# A nanobody against a DUF3303 protein

The target is a DUF3303 domain-containing protein from a Verrucomicrobiales bacterium, and the sequence used may be just one domain of it.

Target sequence: MLFQVTWQLHEGFNHDVIRHFAAMTPEEDEALMGDNLKLVGRWHDMVNGSGVAIFETDDIKAITAYAMGWNQFMDLDISPVVDDETGREIGRNLPAEEEVEG

Its site is mostly helical. It includes the acidic D16, E27 and E28, the polar R19, H20 and Q72, and the hydrophobic V17, A23, A31, L32, A65, M68 and F73. Loops add F13, M24 and D35.

Starting nanobody: QVQLVESGGGLVQAGGSLRLSCAASGFTSSLWILWWYRQAPGKEREWVAAIQSVYGGTWYADSVKGRFTISRDNAKNTVYLQMNSLKPEDTAVYYCNVQPIDDEYRFGRYWGQGTQVTVSA

Here is the predicted structure of the unmutated complex.
């Protein structure tokens, strides 16, 4: 399953959290995600102290635990999302519009 | 000032156990990640286990999963690495490392001096 995470760093912690992330190696970042959470992509809005990431997991506990490690210093929003193929399948199965009889 | 002191290393036969300690002092951050790293002669330093202070569980490299356990004692400000079923390839200098986030500007990476673990065949 795919999950979108957006975050906003709390006021007063912007540079501290950014410096902490910069000092973390990619291997360390991956290790903290564990075996059950895969990062698909992550983009940083450095000026605003915010960003967005897409994760893949079949275990809601994995993404929740990862986010709980950070939520003292930022607000996070986790939303289930779908890829293009799934979105098209859902759209094709929407009910047809009914004709209005006059 | 942040100080980390490792202890508990030594010589052990394959299949044996050791418990390493990392005593920490000099930082007040409520959020930190502590890593155990190891470096064998002629190899790059590699992480083996990690523990996070807040909601962070514990994490293990594949090579040690099921054999090593990381834990902490907040009253003693100490993190432990219990190493069971040791193999000769676990021979290395083991280092602890902490990365605190602290708005008192005491952030960064802090390393201990290391403790030698030698596992004989």
């Amino acid at each position: 399953m795919l999950f979108q995470v957006t975050w906003q760093l709390h006021e007063g912690f912007n540079h501290d959290v950014i410096r902490h992330f910069a000092a973390m190696t990619p291997e360390e970042d991956e290790a903290l995600m564990g075996d059950n959470l895969k990062l698909v992509g992550r983009w940083h809005d450095m000026v605003n102290g915010s960003g967005v990431a897409i994760f893949e997991t079949d275990d809601i506990k994995a993404i929740t635990a990862y986010a709980m490690g950070w939520n003292q210093f930022m607000d996070l929003d986790i939303s289930p999302v779908v890829d293009d193929e799934t979105g098209r399948e859902i759209g094709r199965n929407l009910p047809a519009e009914e004709e209005v009889e006059g | 000032q942040v100080q980390l002191v490792e202890s508990g290393g030594g010589l052990v036969q394959a299949g044996g156990s050791l418990r390493l300690s990392c005593a920490a002092s000099g930082f007040t951050s409520s959020l930190w990640i502590l890593w155990w790293y190891r470096q064998a002669p002629g190899k790059e330093r590699e992480w083996v286990a990690a523990i996070q202070s807040v909601y962070g569980g514990t994490w293990y490299a594949d090579s040690v999963k099921g054999r090593f356990t990381i834990s902490r004692d907040n009253a003693k400000n100490t993190v432990y690495l219990q190493m069971n079923s040791l193999k000769p390839e676990d021979t290395a200098v083991y280092y602890c490392n902490v990365q605190p986030i602290d708005d008192e500007y005491r952030f960064g990476r802090y390393w201990g001096q290391g403790t030698q673990v030698t596992v004989s065949a």

Numbering runs sequentially along each chain, without an antibody scheme. Every structure and binding effect here, however plausible, is a prediction and has not been measured.

Each variant is compared with the parent, the best design so far, and all edits are in the nanobody. The first parent is the starting design, which cannot be placed reliably on the target, so its contacts are unknown.

## The three CDR loops

What does I101V, which shortens a branched CDR3 side chain, do to the model?

The modelled interface stays about the same. The variant is as hard to place as the parent, so removing one methylene group reveals little.

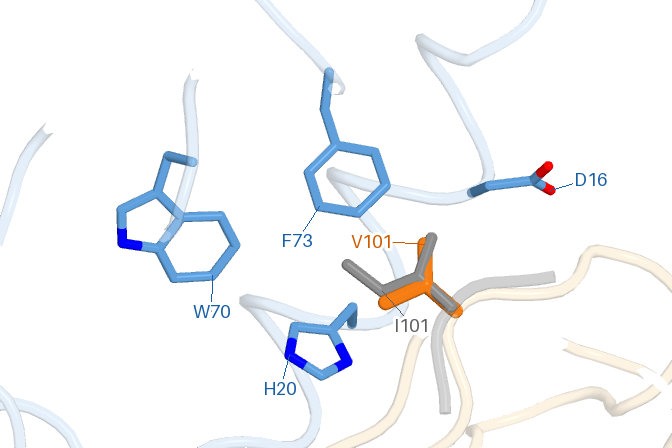
I101V near target D16, H20, W70 and F73, with the old side chain gray, the new one orange and target residues blue. Here and below, any dashes link polar atoms that lie close in one sampled model; the description keeps to bonds found in a majority of the models.

How does the design respond to Y55L in CDR2 together with Y105F in CDR3?

There is little change in the modelled interface. Both positions lose a hydroxyl and stay hydrophobic, and the binding mode remains unsettled.

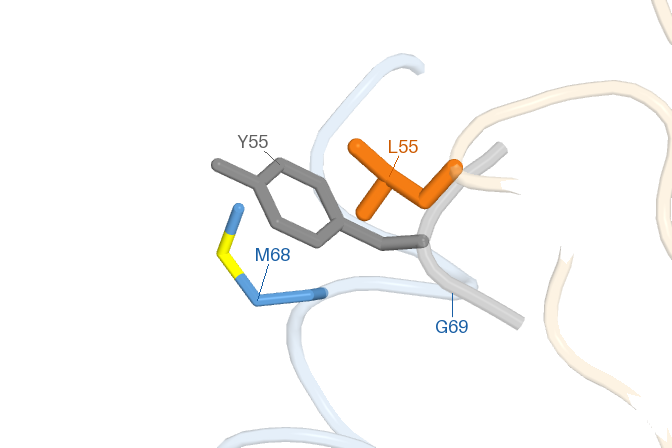
Y55L with target M68 and G69.

What follows when Q99Y and R109W bring aromatic rings into CDR3?

The modelled interface deteriorates, still without a reliable pose. Losing polar groups or adding bulk could be responsible, and the two edits cannot be separated.

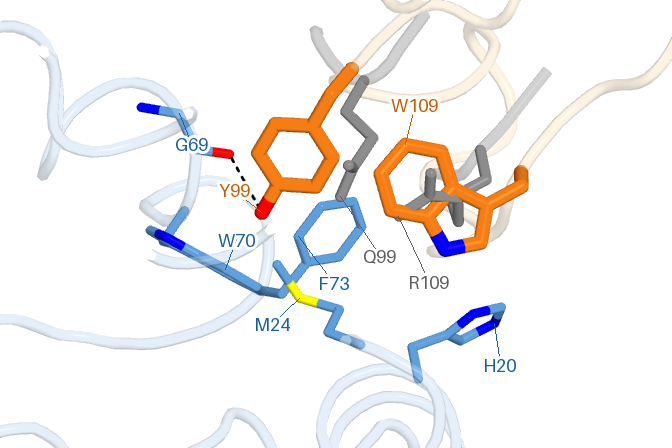
Q99Y and R109W with target H20, M24, G69, W70 and F73, the old binder laid onto the new pose.

And if lysine enters both CDR1 and CDR3, through I33K and R109K?

Again the modelled interface deteriorates. R109K keeps its charge, while I33K puts a charge in place of a hydrophobic side chain, but no dependable contacts show which matters.

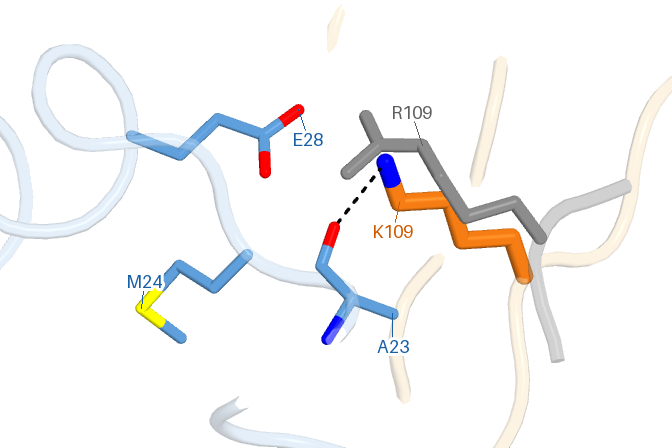
R109K with target A23, M24 and E28.

How does S30Q in CDR1 fare when paired with Q99R in CDR3?

The pair makes the modelled interface deteriorate. Both side chains grow and one becomes positive, though the uncertain placement leaves the cause open.

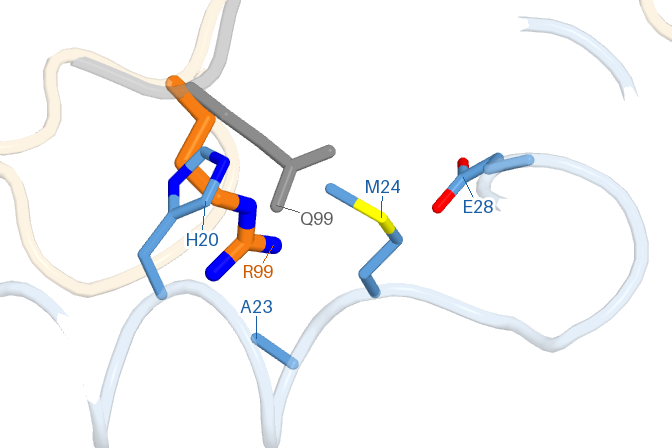
Q99R with target H20, A23, M24 and E28.

What is the effect of L31R in CDR1 combined with P100S in CDR3?

This modelled interface also deteriorates and yields no trustworthy pose. Giving up a hydrophobic leucine or loosening the loop at its proline might each carry a cost.

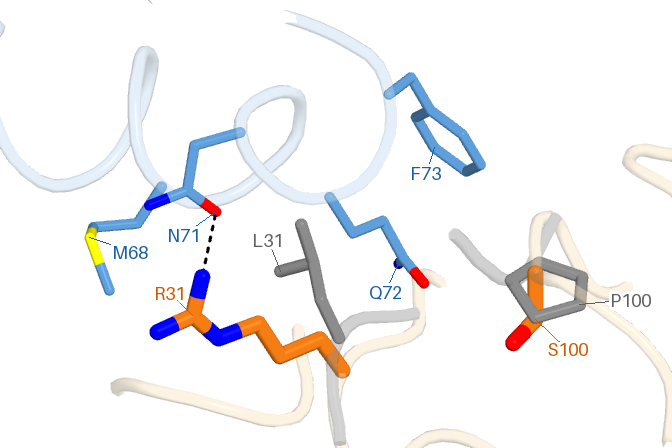
L31R and P100S with target M68, N71, Q72 and F73, the old binder laid onto the new pose.

What happens when Y55E replaces a CDR2 ring with an acid?

The modelled interface is roughly level with the parent's. E55 makes no consistent contact with the target, and the parent is retained.

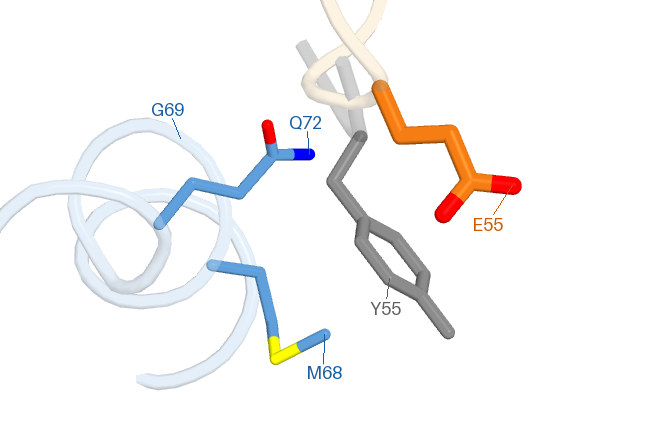
Y55E with target M68, G69 and Q72.

What comes of S30Y, which swaps a small CDR1 side chain for a large ring?

The modelled interface deteriorates, with the nanobody's position still uncertain. Both variants that enlarge S30 fare worse, hinting that a small residue suits it, although only this one tests the position alone.

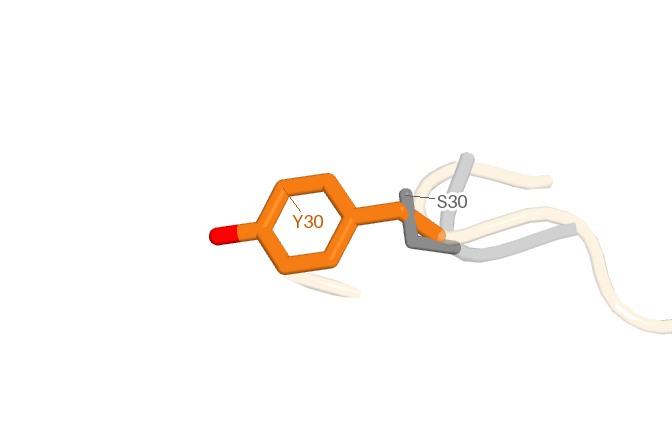
S30Y, the old binder laid onto the new pose, with no target residue close enough to draw.

How does W35D, an exchange of tryptophan for aspartate in CDR1, turn out?

With this edit the modelled interface deteriorates. There is no firm pose to inspect, but a short acid is unlikely to replace the packing surface of an indole ring.

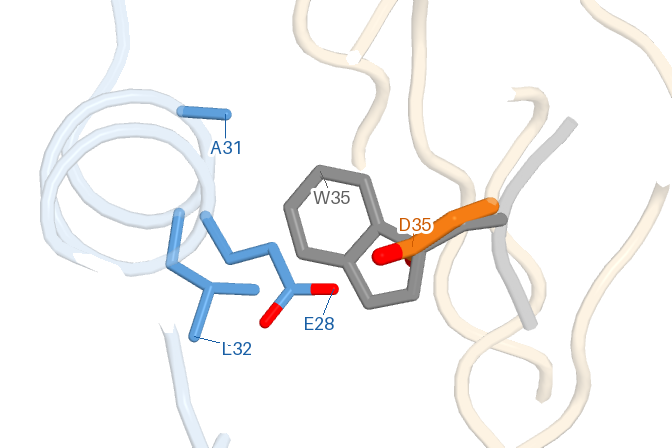
W35D with target E28, A31 and L32.

## Along CDR3

What does reversing a charge with R106E do?

The modelled interface improves, and R106E is carried forward in a new parent whose contacts can be read. E106 itself has no persistent target partner. The benefit may be indirect, through loop shape or overall charge, but the contacts do not explain it.

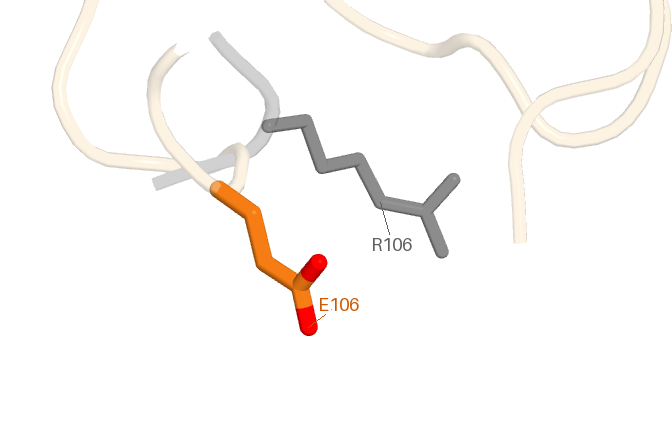
R106E, with no target residue close enough to draw.

Next door, Y105 has no stable contact with the target. What does Y105N change?

The modelled interface holds about steady, and the edit is not kept. N105 finds no partner either. The nanobody's D103 loses a backbone hydrogen bond to target D16 but also escapes that residue's like charge, so the two effects may offset each other.

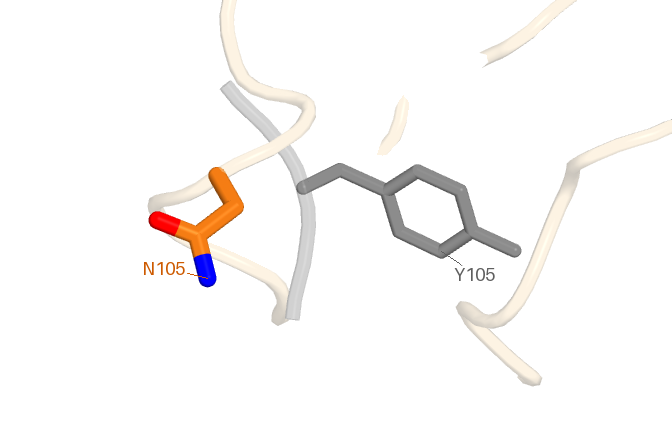
Y105N, with no target residue near enough to show.

D102 only grazes target D16. What is the result of D102P?

The modelled interface deteriorates, and the pose is no longer reliable. Proline restricts the backbone and removes its amide hydrogen, which may disturb the shape of CDR3.

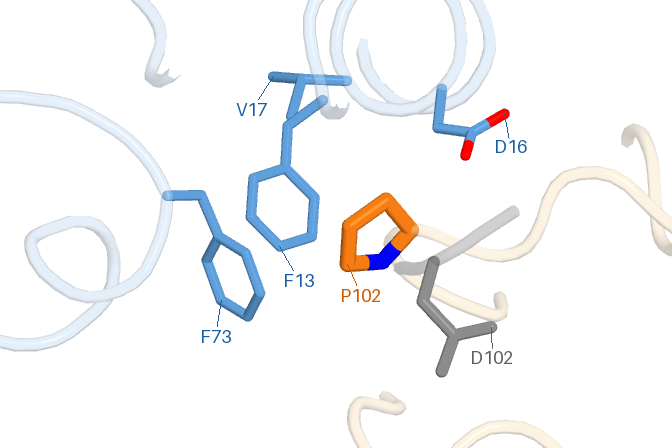
D102P with target F13, D16, V17 and F73.

P100 lightly brushes target H20. How does P100M fare?

On this parent, the modelled interface deteriorates and the placement becomes uncertain. With so little direct contact at stake, the proline may be helping to hold the loop in shape here.

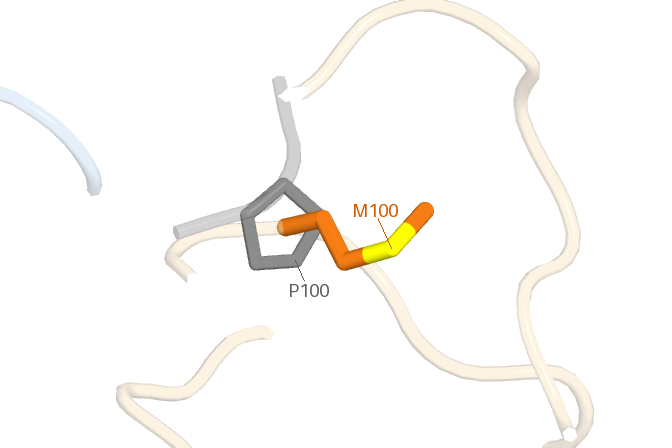
P100M, the variant laid onto the earlier design's pose, with no target residue close enough to draw.

## CDR1 and CDR3 around target F13 and F73

In CDR1, L31 rests against target F13 and F73. What happens with L31Y?

The modelled interface improves, and L31Y joins R106E in the parent. Y31 gives up F13 but keeps F73, and it both packs against and hydrogen bonds to target Q72. Tyrosine probably suits this partly aromatic, partly polar patch because it offers a ring and a hydroxyl. Elsewhere, the nanobody's D103 loses both its backbone hydrogen bond and its like-charge approach to target D16.

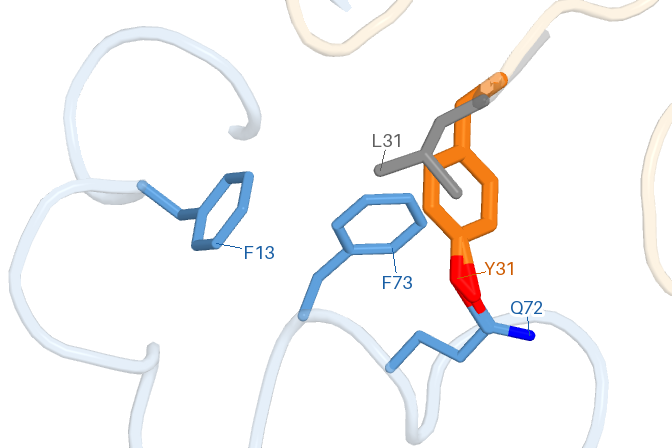
L31Y with target F13, Q72 and F73.

Y105 still has no regular target partner. What does Y105N do on this parent?

Once more, the modelled interface is essentially unchanged. N105 makes no lasting contact, suggesting that the ring contributes little in either parent, and the edit is set aside.

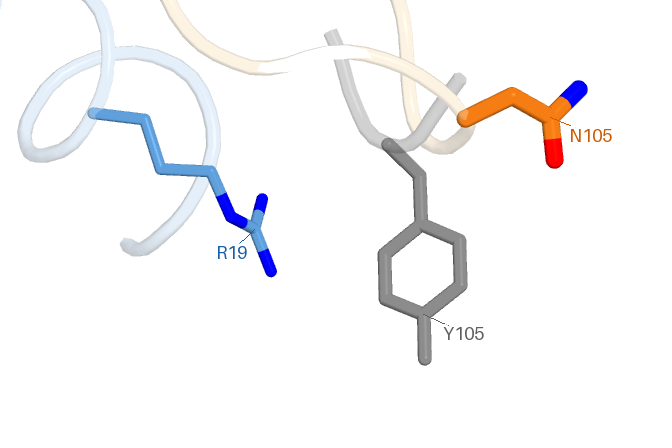
Y105N with target R19.

I101 lies against target H20 and F73. Does its isomer, introduced by I101L, behave differently?

The modelled interface comes out about even, so I101 stays. L101 keeps both partners and also reaches target D16 and V17, while the nanobody's F107 gains packing against D16. The position appears to tolerate different branched hydrophobic side chains, and extra contacts need not mean a better design.

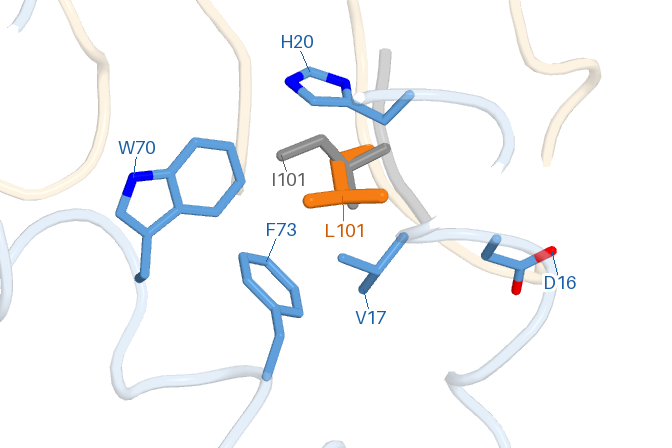
I101L with target D16, V17, H20, W70 and F73.

## CDR2 and CDR3 across the site

Y55 packs against target M68, and I101 against H20 and F73. What do Y55R and I101P do together?

The modelled interface deteriorates sharply, and no credible pose remains. Proline could distort CDR3 and remove its hydrophobic packing, while arginine may suit M68 poorly. Earlier edits at position 55 were tolerated, but on a different parent, so neither edit can be singled out.

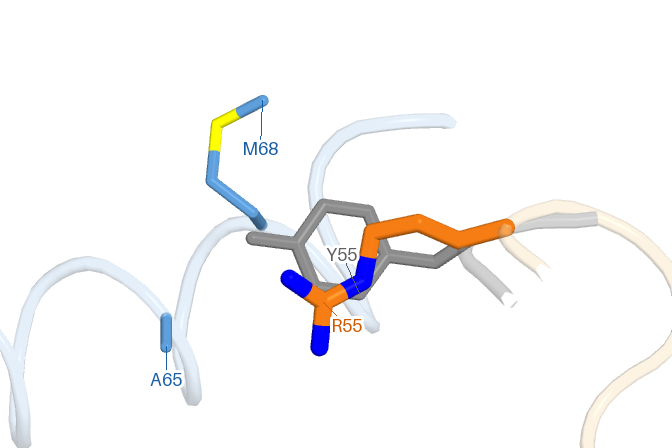
Y55R with target A65 and M68, the variant laid onto the earlier design's pose.

G57 in CDR2 has no steady partner, and P100 just skims target H20. What follows from G57R with P100M?

Here the modelled interface improves, and both edits are kept. R57 packs against target A65, a reach that glycine lacks, while M100 makes no consistent contact. The nanobody's Y31 gains packing and a hydrogen bond with target H20, its Y105 meets F13, and its R109 loses packing against A23.

It is tempting to credit G57R, since P100M alone fared worse. However, that test preceded L31Y, and G57R is never tried alone, so the gain belongs to the pair.

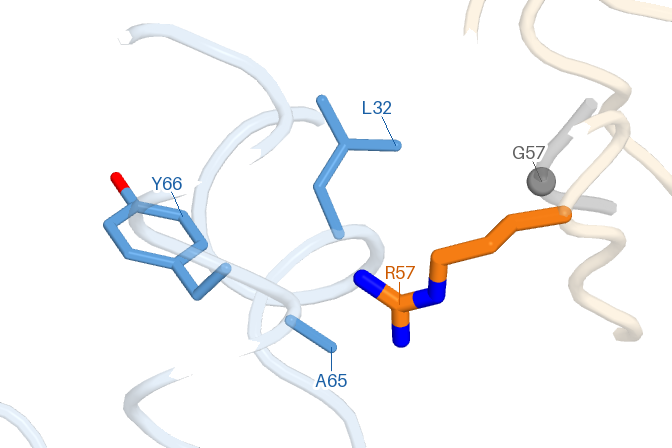
G57R with target L32, A65 and Y66.

## The whole interface

The best design carries L31Y, G57R, P100M and R106E. Its modelled interface is greatly improved over the start, although the prediction is only moderately confident.

Final nanobody: QVQLVESGGGLVQAGGSLRLSCAASGFTSSYWILWWYRQAPGKEREWVAAIQSVYGRTWYADSVKGRFTISRDNAKNTVYLQMNSLKPEDTAVYYCNVQMIDDEYEFGRYWGQGTQVTVSA

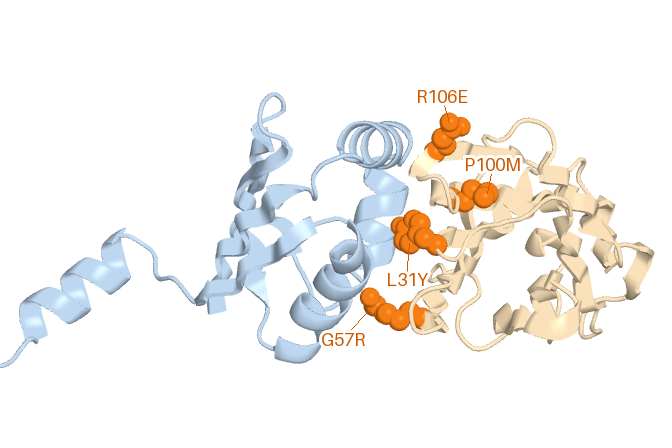
The final complex, with the target pale blue, the binder pale orange and side chains that differ from the start as orange spheres.

The predictions favor hydrophobic packing around target H20 and F73, supported by hydrogen bonds. Nanobody position 31 suits a ring with a polar tip: Y31 packs against H20, Q72 and F73 and hydrogen bonds to H20. Position 101 suits isoleucine or leucine against V17, H20 and F73. Nearby, the nanobody's F107 covers target D16, R19, H20 and A23 and makes a backbone hydrogen bond to D16.

Around target E28, A31 and L32, the model favors large aromatics and partners for the acid. The nanobody's W35 packs against all three, its framework W47 against A31, and its W59 against L32, with hydrogen bonds to the backbone of A31 and L32. Its Y37 and Q99 hydrogen bond to E28, and its R109 forms a salt bridge there. At the edges, the nanobody's Y55 and R57 meet target M68 and A65, and its K65 pairs with target D35, despite the like charge of its own D62 nearby. Many of these positions are never varied alone, so their roles rest on the model's contacts.

Away from direct contact, the predictions favor glutamate over arginine at nanobody position 106. They weigh against an acid at 35, a bulky ring at 30 and proline at 102. Less directly, since the evidence comes from paired edits, they also discourage proline at 101 and replacing Q99 or R109.